# Editing a nanobody against a Caldisphaera DUF296 protein

The surface this nanobody covers on the DUF296 domain-containing protein of Caldisphaera sp. spans a helix, several strands and nearby loops, mixing aromatic and aliphatic side chains with charged ones.

Target: MKHRIDKNFIIAKLDKDEDLMFQLENLAVLYNINAGIILTGIGMLKNFEVGYFNGSNYDSININERYELVSMHGSITKNEPRLHIHVGLASPKKELIGGHLIRATVDPLVELTILKIDGSFSRVYNPETNLKEFDPVI

Starting nanobody: QVQLVESGGGLVQAGGSLRLSCVVSGSVFSSYDVGWYRQAPGKQRELVAAITIFGSTSYVDSVKGRFTISKDNAKKTVYLQMNSLKPEDTADYFCNLLRGYSFPFAVWGQGTQVTVSS

Structure prediction before any mutation:
Amino acid sequence: MKHRIDKNFIIAKLDKDEDLMFQLENLAVLYNINAGIILTGIGMLKNFEVGYFNGSNYDSININERYELVSMHGSITKNEPRLHIHVGLASPKKELIGGHLIRATVDPLVELTILKIDGSFSRVYNPETNLKEFDPVI
Amino acid sequence: QVQLVESGGGLVQAGGSLRLSCVVSGSVFSSYDVGWYRQAPGKQRELVAAITIFGSTSYVDSVKGRFTISKDNAKKTVYLQMNSLKPEDTADYFCNLLRGYSFPFAVWGQGTQVTVSS
């Protein structure tokens, strides 16, 4: 992975066979991101899992083939789960699928931009939804 | 509920080795990626190694080539083999399940302390 910061923008290029979620966690620690927005991610992914929240769990699919990463957006918080990411992925036939990103491997590359925001975001458990929900207020 | 118990920490001289263990209670172990984290005094908890459900491994640069993550699905246990230890590896070490944003995670365990003397 190659990366730099310019003001509050973290720009990264992930290389083949890197774990996308792992490298996002690494960037969050490296740049001390306690509040972040994933502005864009483009490239290609393989060995990925995307989910749909059914009210109790994620119903997910695993795809081992390489898909085009056509959209990637999310938030980074101070506490776990630190990452919340949704993706759009196009098949070799150009059919779009997507959802909640659980895991992915980069192949051949991913280009990322993250906005670092001062202060912190949190995840707060809500028993009504059974989710650790985003909280932008300290 | 999922519980995590870390063990295998201790005092070791620089250049030495330790093997950490993380025993996971619950039926969901094989459905999650697992990470090893460390936290030095006054620092954030950082992910240092991870293993996917498919057995693919990832490491931060500071431990790559020295640390090896592995798992035994039958024993519901994740290992961190730490070789060529450095004083900078001194930290509390924790494991956790990796599932992204979704639902109640396992509560963090007590961790296991690793101290590397020069």
């Amino acid at each position: 992975m190659k990366h730099r910061i310019d003001k509050n923008f973290i720009i990264a290029k992930l290389d083949k066979d890197e774990d996308l979620m792992f490298q996002l966690e690494n960037l969050a620690v490296l740049y001390n991101i306690n509040a972040g927005i994933i502005l864009t991610g483009i490239g290609m992914l393989k060995n990925f899992e995307v989910g749909y929240f059914n009210g109790s769990n994620y119903d997910s699919i695993n795809i081992n083939e390489r898909y085009e990463l056509v959209s990637m957006h999310g938030s980074i918080t101070k506490n776990e789960p630190r990452l919340h990411i949704h993706v759009g992925l196009a098949s070799p036939k150009k059919e779009l699928i997507g959802g909640h990103l659980i895991r992915a491997t980069v192949d051949p590359l991913v280009e990322l931009t993250i906005l670092k925001i001062d202060g912190s975001f949190s995840r707060v458990y809500n028993p009504e939804t059974n989710l650790k929900e985003f909280d932008p207020v300290i | 509920q999922v519980q995590l118990v870390e063990s295998g920490g201790g005092l070791v001289q620089a250049g030495g080795s330790l093997r950490l263990s993380c025993v996971v209670s619950g039926s969901v172990f094989s459905s999650y990626d697992v990470g090893w984290y460390r936290q030095a005094p006054g620092k954030q908890r950082e992910l240092v190694a991870a293993i996917t459900i498919f057995g693919s491994t990832s490491y931060v640069d500071s431990v790559k080539g020295r640390f090896t993550i592995s798992k035994d699905n039958a024993k519901k246990t994740v290992y961190l083999q730490m070789n060529s230890l450095k004083p900078e590896d001194t930290a509390d070490y924790f494991c956790n399940l990796l599932r992204g944003y979704s639902f109640p995670f396992a509560v963090w365990g007590q961790g296991t302390q690793v101290t590397v003397s020069s």

All structures and effects here come from comparing computed models, not from measurements. Each candidate is made from and judged against the reference, the best design so far. Numbering is sequential along each chain, not an antibody scheme. Residues belong to the binder unless marked as the target's, and CDR1 to CDR3 are its binding loops.

## Arginine in place of Ser58, asparagine in place of Ser102

Q: Ser58 in CDR2 rests against target Phe22, and Ser102 in CDR3 against target Tyr58. Is this candidate expected to keep, gain or lose binding?

A: It is likely to lose a great deal, and no reliable pose emerges. Arginine may crowd the target helix, but neither edit is isolated.

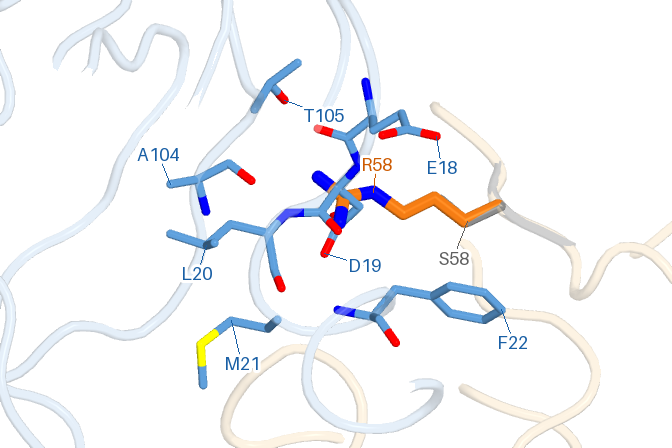
Arginine in place of Ser58, overlaid on the earlier pose near target Asp19 and Phe22, with the old side chain gray, the new orange and the target blue. Throughout, dashed lines are the polar contacts of just the one model drawn; some don't hold up in repeat predictions, and the text doesn't count them.

## Alanine in place of Ser58

Q: True or false: removing the hydroxyl from this serine beside target Phe22 changes binding very little.

A: False; predicted binding deteriorates sharply, and the binder cannot be placed with confidence. The serine's contacts do not explain so large a loss.

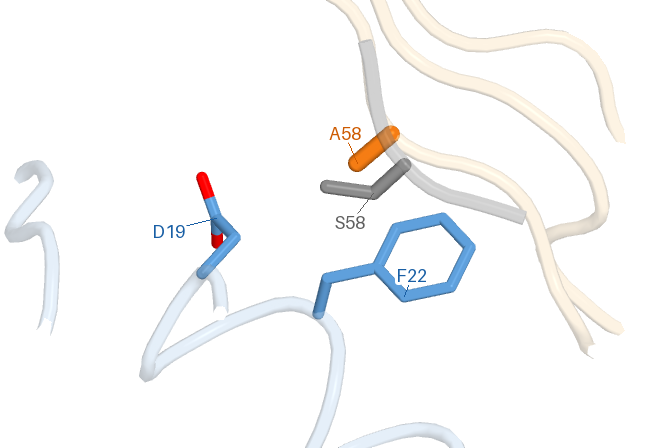
Alanine in place of Ser58, near target Asp19 and Phe22.

## Lysine in place of Arg99

Q: Arg99 in CDR3 forms a salt bridge with target Glu49, touches target Ile102 and lies near the like-charged target Arg103. Does this candidate bind less or more avidly?

A: Less avidly, by prediction. Lysine keeps the contact with target Ile102, but the salt bridge goes and the pose shifts. Positive charge alone seems insufficient without arginine's reach and branched tip.

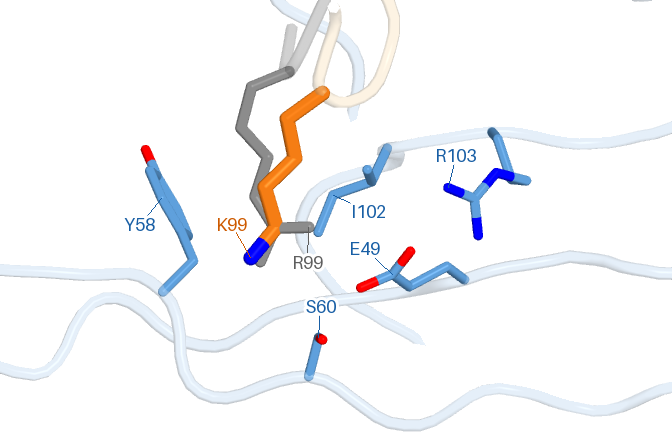
Lysine in place of Arg99, near target Glu49, Ile102 and Arg103.

## Asparagine in place of Tyr32, tyrosine in place of Phe54, leucine in place of Phe103

Q: Tyr32 in CDR1 has no stable contact, Phe54 in CDR2 grazes target Asn62 and Arg103, and Phe103 in CDR3 skims target Ser56, Asn57 and Asn130. What is the effect?

A: Favourable: predicted binding improves, and this becomes the reference. Asn32 finds no steady partner, Tyr54 meets target Arg103, and Leu103 settles against target Tyr58 and Leu131. Closer packing may explain the gain, though no single edit can be credited.

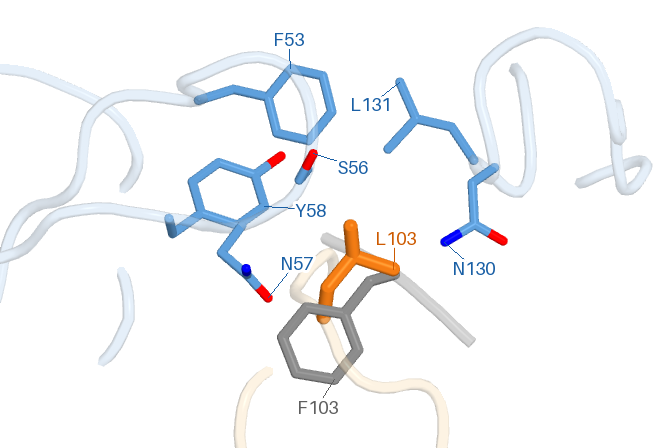
Leucine in place of Phe103, near target Tyr58 and Leu131.

## Leucine in place of both Ser58 and Arg99

Q: Ser58 adjoins target Phe22, while Arg99 engages target Glu49 and Ile102. In which direction do these edits push binding?

A: Steeply downward in the prediction, with no dependable pose. Leucine cannot form the salt bridge, and either edit could contribute.

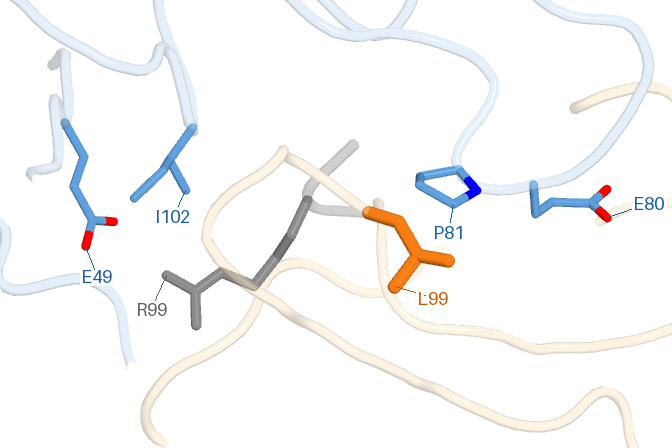
Leucine in place of Arg99, overlaid on the earlier pose near target Glu49 and Ile102.

## Lysine in place of Ser56

Q: Ser56 in CDR2 makes no lasting contact. How would lysine change engagement with the target?

A: It weakens modelled engagement. Lysine hydrogen-bonds to the backbone of target Asp17, but Gln44 and Tyr101 lose hydrogen bonds to target Arg82 and Lys132, respectively. The new contact may cost a better fit elsewhere.

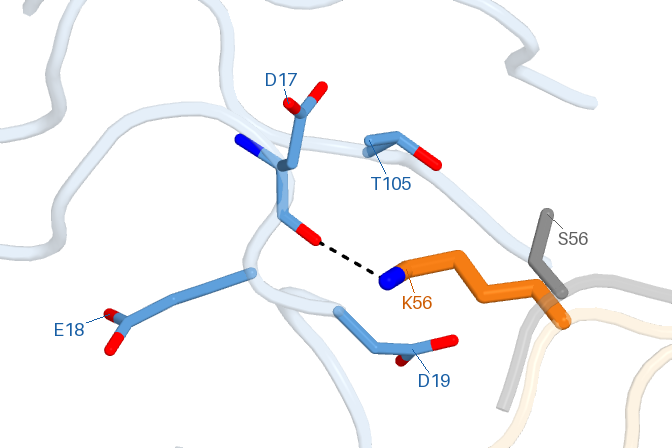
Lysine in place of Ser56, near target Asp17, Glu18 and Asp19.

## Phenylalanine in place of Tyr59, histidine in place of Gly100

Q: Tyr59 in CDR2 brushes target Phe22, and Gly100 in CDR3 scarcely reaches target Met21, Pro81 and Leu83. Should we expect to keep, gain or lose binding?

A: The candidate is likely to keep it, and the reference stands. Phe59 remains marginal, while binder His100 meets target Glu80 and Pro81. Tyr101 loses backbone hydrogen bonds, so gains and losses may cancel.

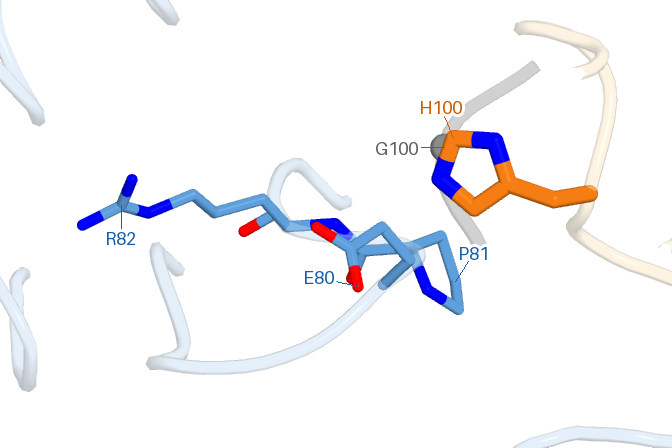
Histidine in place of Gly100, near target Glu80 and Pro81, with the old binder overlaid on the new pose.

## Aspartate in place of Tyr54, threonine in place of Ser58, alanine in place of Gly100

Q: Tyr54 leans on target Arg103, Ser58 on target Phe22, and Gly100 lightly on target Met21, Pro81 and Leu83. True or false: these edits hardly alter binding.

A: False; computed binding deteriorates greatly. Without a trustworthy pose the cause is unclear, although replacing Ser58 alone is already costly with alanine.

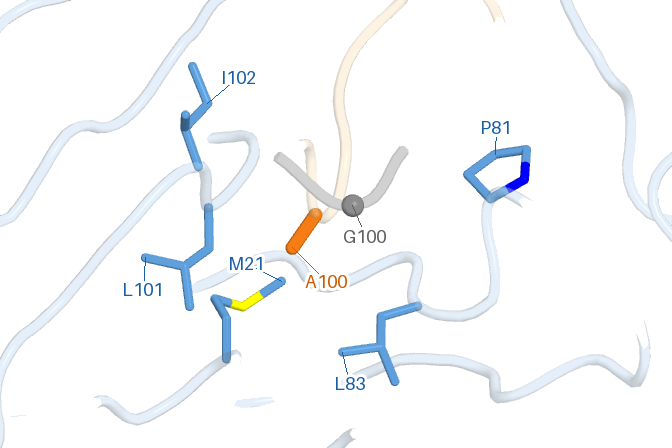
Alanine in place of Gly100, overlaid on the earlier pose near target Met21, Pro81 and Leu83.

## Aspartate in place of Gly100, serine in place of Tyr101

Q: Beside the lightly engaged Gly100, Tyr101 contacts target Pro81, His84, His100, Arg123 and Lys132. Does this candidate bind less or more avidly than the reference?

A: Far less avidly, as modelled. Asp100 hydrogen-bonds to target His100, but Ser101 hardly reaches the surface. Losing the ring's broad packing is a plausible cause, though aspartate may share the blame.

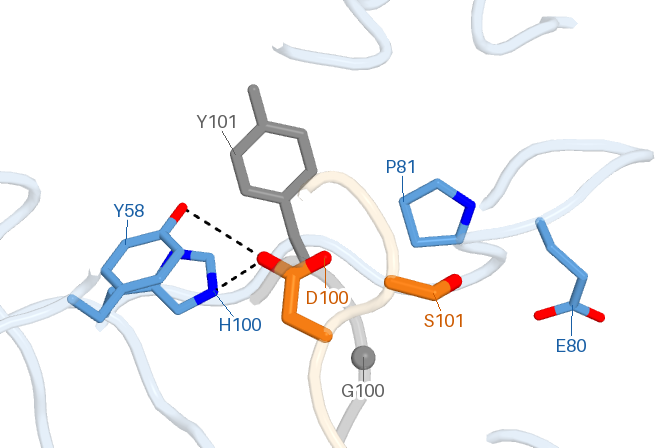
Serine in place of Tyr101 and aspartate in place of Gly100, near target Pro81 and His100, with the old binder overlaid.

## Histidine in place of Arg99, valine in place of Phe105

Q: Arg99 pairs with target Glu49, and Phe105 in CDR3 lies against target Pro81, Leu131 and Lys132. How would you characterise the effect?

A: Unfavourable: predicted binding suffers. His99 instead touches target Met21, and Val105 target Tyr125. Both the missing salt bridge and the smaller hydrophobic side chain may matter.

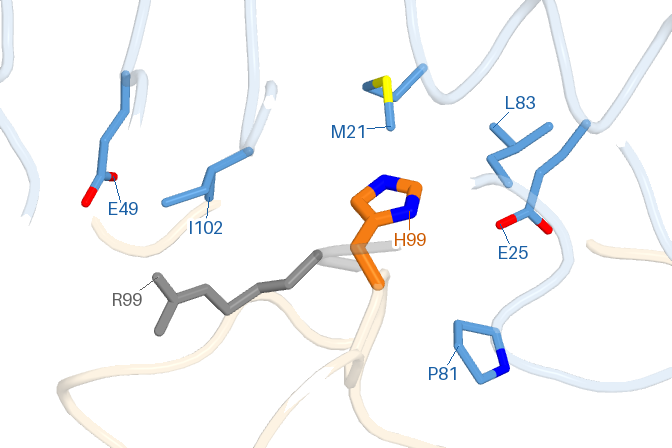
Histidine in place of Arg99, near target Met21 and Glu49.

## Isoleucine in place of both Ser102 and Leu103

Q: Ser102 only grazes target Tyr58 and His100, while Leu103 contacts target Tyr58 and Leu131. Which way do these edits push binding?

A: Upward, by prediction, and both carry forward. Binder Ile102 nestles among target Pro81, His84, His100 and Leu131, taking over contacts from Tyr101, and pairs its backbone with that of target Lys132. Ile103 meets target Phe53, Asn57 and Tyr58, and Gly100 gains backbone hydrogen bonds to target His100 and Ile102. The branched hydrophobic pair appears to seat the loop more snugly.

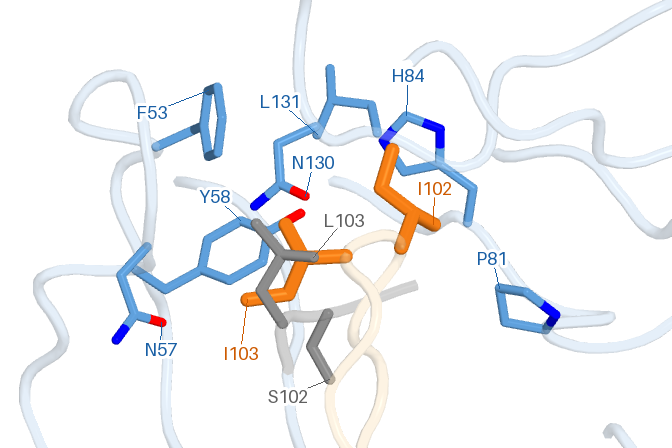
Isoleucine in place of Ser102 and Leu103, near target Phe53, Tyr58, His84 and Leu131.

## Tyrosine in place of Ser58, leucine in place of Tyr101

Q: Ser58 borders target Phe22, and Tyr101 now rests on target Tyr58 and Ile102. How would engagement change?

A: It is predicted to weaken greatly. Binder Tyr58 adds contacts with target Asp17, Glu18 and Asp19, and Leu101 retains both partners. Ile103 parts from target Asn57, but the contacts do not account for the size of the loss.

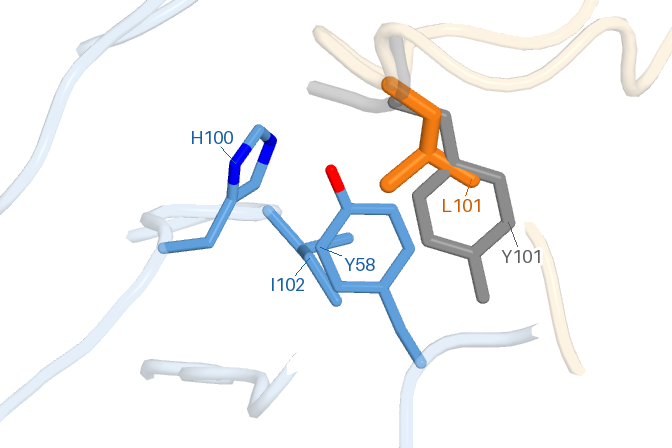
Leucine in place of Tyr101, near target Tyr58, His100 and Ile102.

## Tryptophan in place of Ile53, phenylalanine in place of Gly100, tyrosine in place of Ile102

Q: Ile53 in CDR2 touches target Arg103, Gly100 bonds to target His100 and Ile102, and binder Ile102 occupies the patch around target His84. Is binding likely to be kept, gained or lost?

A: Likely lost, by a wide margin. Trp53 and Phe100 make only glancing contact. Tyr102 hydrogen-bonds to target His84, but the backbone bonds at binder positions 100 and 102 disappear. Together, the larger rings may prevent close approach.

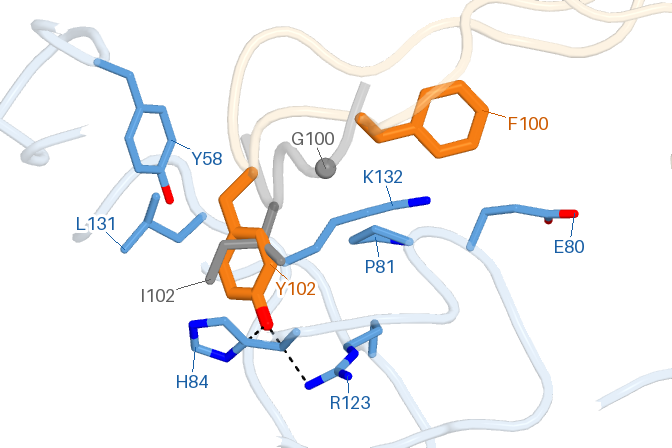
Tyrosine in place of Ile102 and phenylalanine in place of Gly100, near target Pro81, His84 and Lys132.

## Serine in place of Ile102

Q: Binder Ile102 contacts target Pro81, His84, His100, Leu131 and Lys132. True or false: restoring serine changes binding very little.

A: False; predicted binding deteriorates. Serine merely brushes target Tyr58, and Gly100 loses its backbone bonds. This single edit suggests that isoleucine both covers the patch and positions its neighbours.

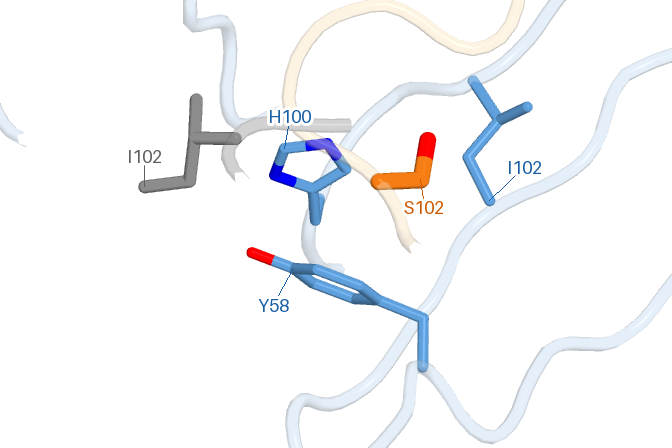
Serine in place of Ile102, near target Tyr58 and His100, with the old binder overlaid.

## Alanine in place of Pro104

Q: Pro104 in CDR3 sits against target Tyr125, Asn130 and Lys132. Would this candidate bind less or more avidly?

A: Less avidly, as computed. Alanine still touches target Tyr125 and Lys132 and gains a backbone hydrogen bond with target Asn130. Proline's rigid ring may help more by shaping the loop.

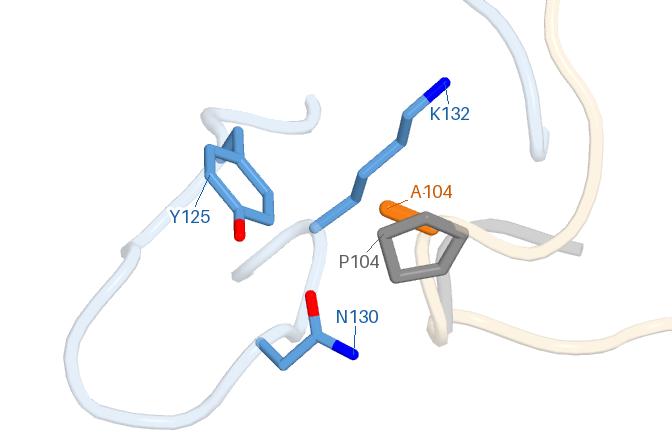
Alanine in place of Pro104, near target Tyr125, Asn130 and Lys132.

## Asparagine in place of Asp33

Q: Asp33 in CDR1 forms a salt bridge with target Arg103 and lies near the negatively charged target Asp19. What effect does this edit have?

A: A favourable one: predicted binding improves, giving a new reference. Asn33 gives up the bridge and hydrogen-bonds to target Asp19 and Thr105, while framework Arg45 gains a salt bridge with target Glu80. The neutral amide probably turns repulsion into attraction.

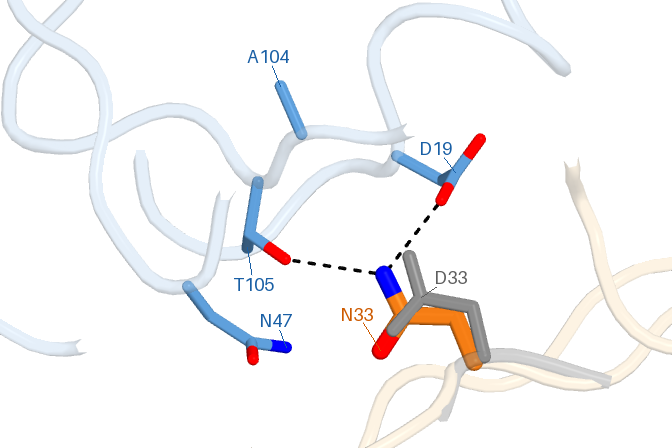
Asparagine in place of Asp33, near target Asp19 and Thr105, with the old binder overlaid.

## Arginine in place of Ser56, tyrosine in place of Arg99, tryptophan in place of Tyr101

Q: Ser56 now touches target Asp17, Arg99 bridges to target Glu49, and Tyr101 lies on target Tyr58 and Ile102. In which direction does binding move?

A: Far downward in the prediction, leaving no credible pose. Added bulk and the forfeited salt bridge are possible causes that cannot be separated.

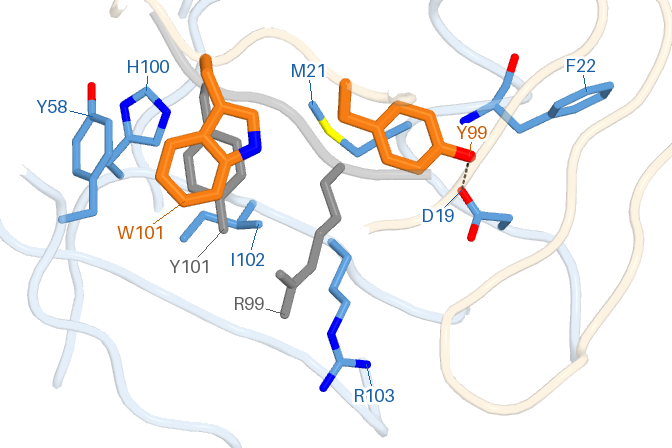
Tyrosine in place of Arg99 and tryptophan in place of Tyr101, near target Tyr58, Ile102 and Arg103.

## Alanine in place of Tyr59, histidine in place of Ile103

Q: Tyr59 skims target Phe22 and Asn26, and Ile103 contacts target Phe53, Asn57 and Tyr58. How would these edits change engagement?

A: They leave modelled engagement about the same and are not carried forward. Ala59 stays peripheral, and His103 still meets target Phe53 and Tyr58, which may be enough.

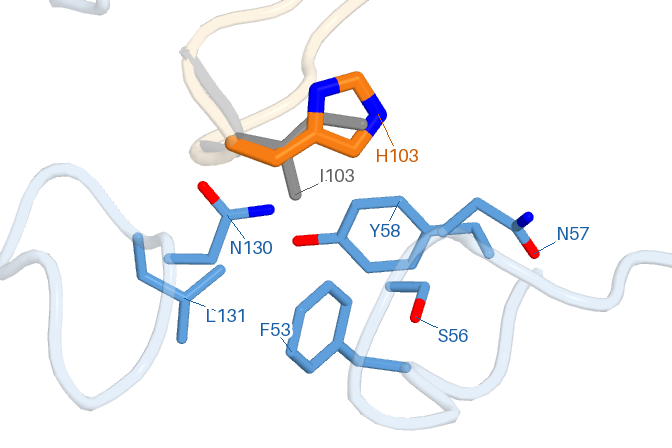
Histidine in place of Ile103, near target Phe53 and Tyr58.

## The final design and what the target wants

The best design has asparagine in place of Tyr32 and Asp33, tyrosine in place of Phe54, and isoleucine in place of Ser102 and Phe103. It is predicted to bind far better than the start, with a confidently modelled interface.

Final nanobody: QVQLVESGGGLVQAGGSLRLSCVVSGSVFSSNNVGWYRQAPGKQRELVAAITIYGSTSYVDSVKGRFTISKDNAKKTVYLQMNSLKPEDTADYFCNLLRGYIIPFAVWGQGTQVTVSS

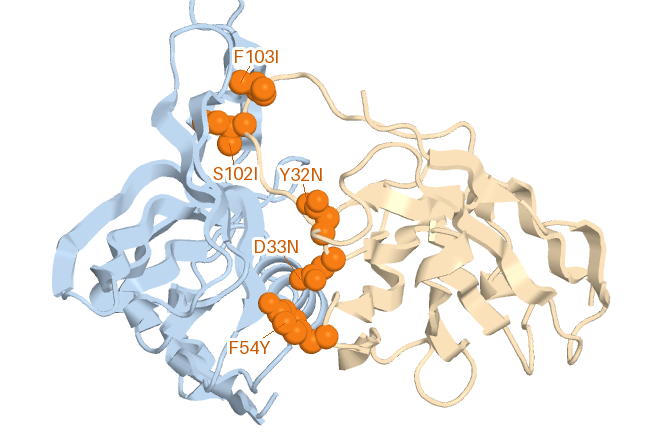
The final complex, with the target pale blue, the binder pale orange and the changed side chains as orange spheres.

In CDR3, the predictions favour Arg99 for the salt bridge to target Glu49, Gly100 for close backbone bonding, and aromatic Tyr101 against target Tyr58 and Ile102. They also favour hydrophobic Ile102 beside target His84 and Leu131, and rigid Pro104 beside target Tyr125. Binder positions 59 and 103 appear more tolerant.

Elsewhere, they favour a neutral hydrogen-bonding residue at binder position 33, facing target Asp19, and serine at 58, which joins Leu47, Ala50 and Leu98 around target Phe22. They argue against replacing Ser58 or Arg99, since every such candidate fares worse, though most carry other edits too. Lysine at 56 and several bulky replacements at once are also best avoided.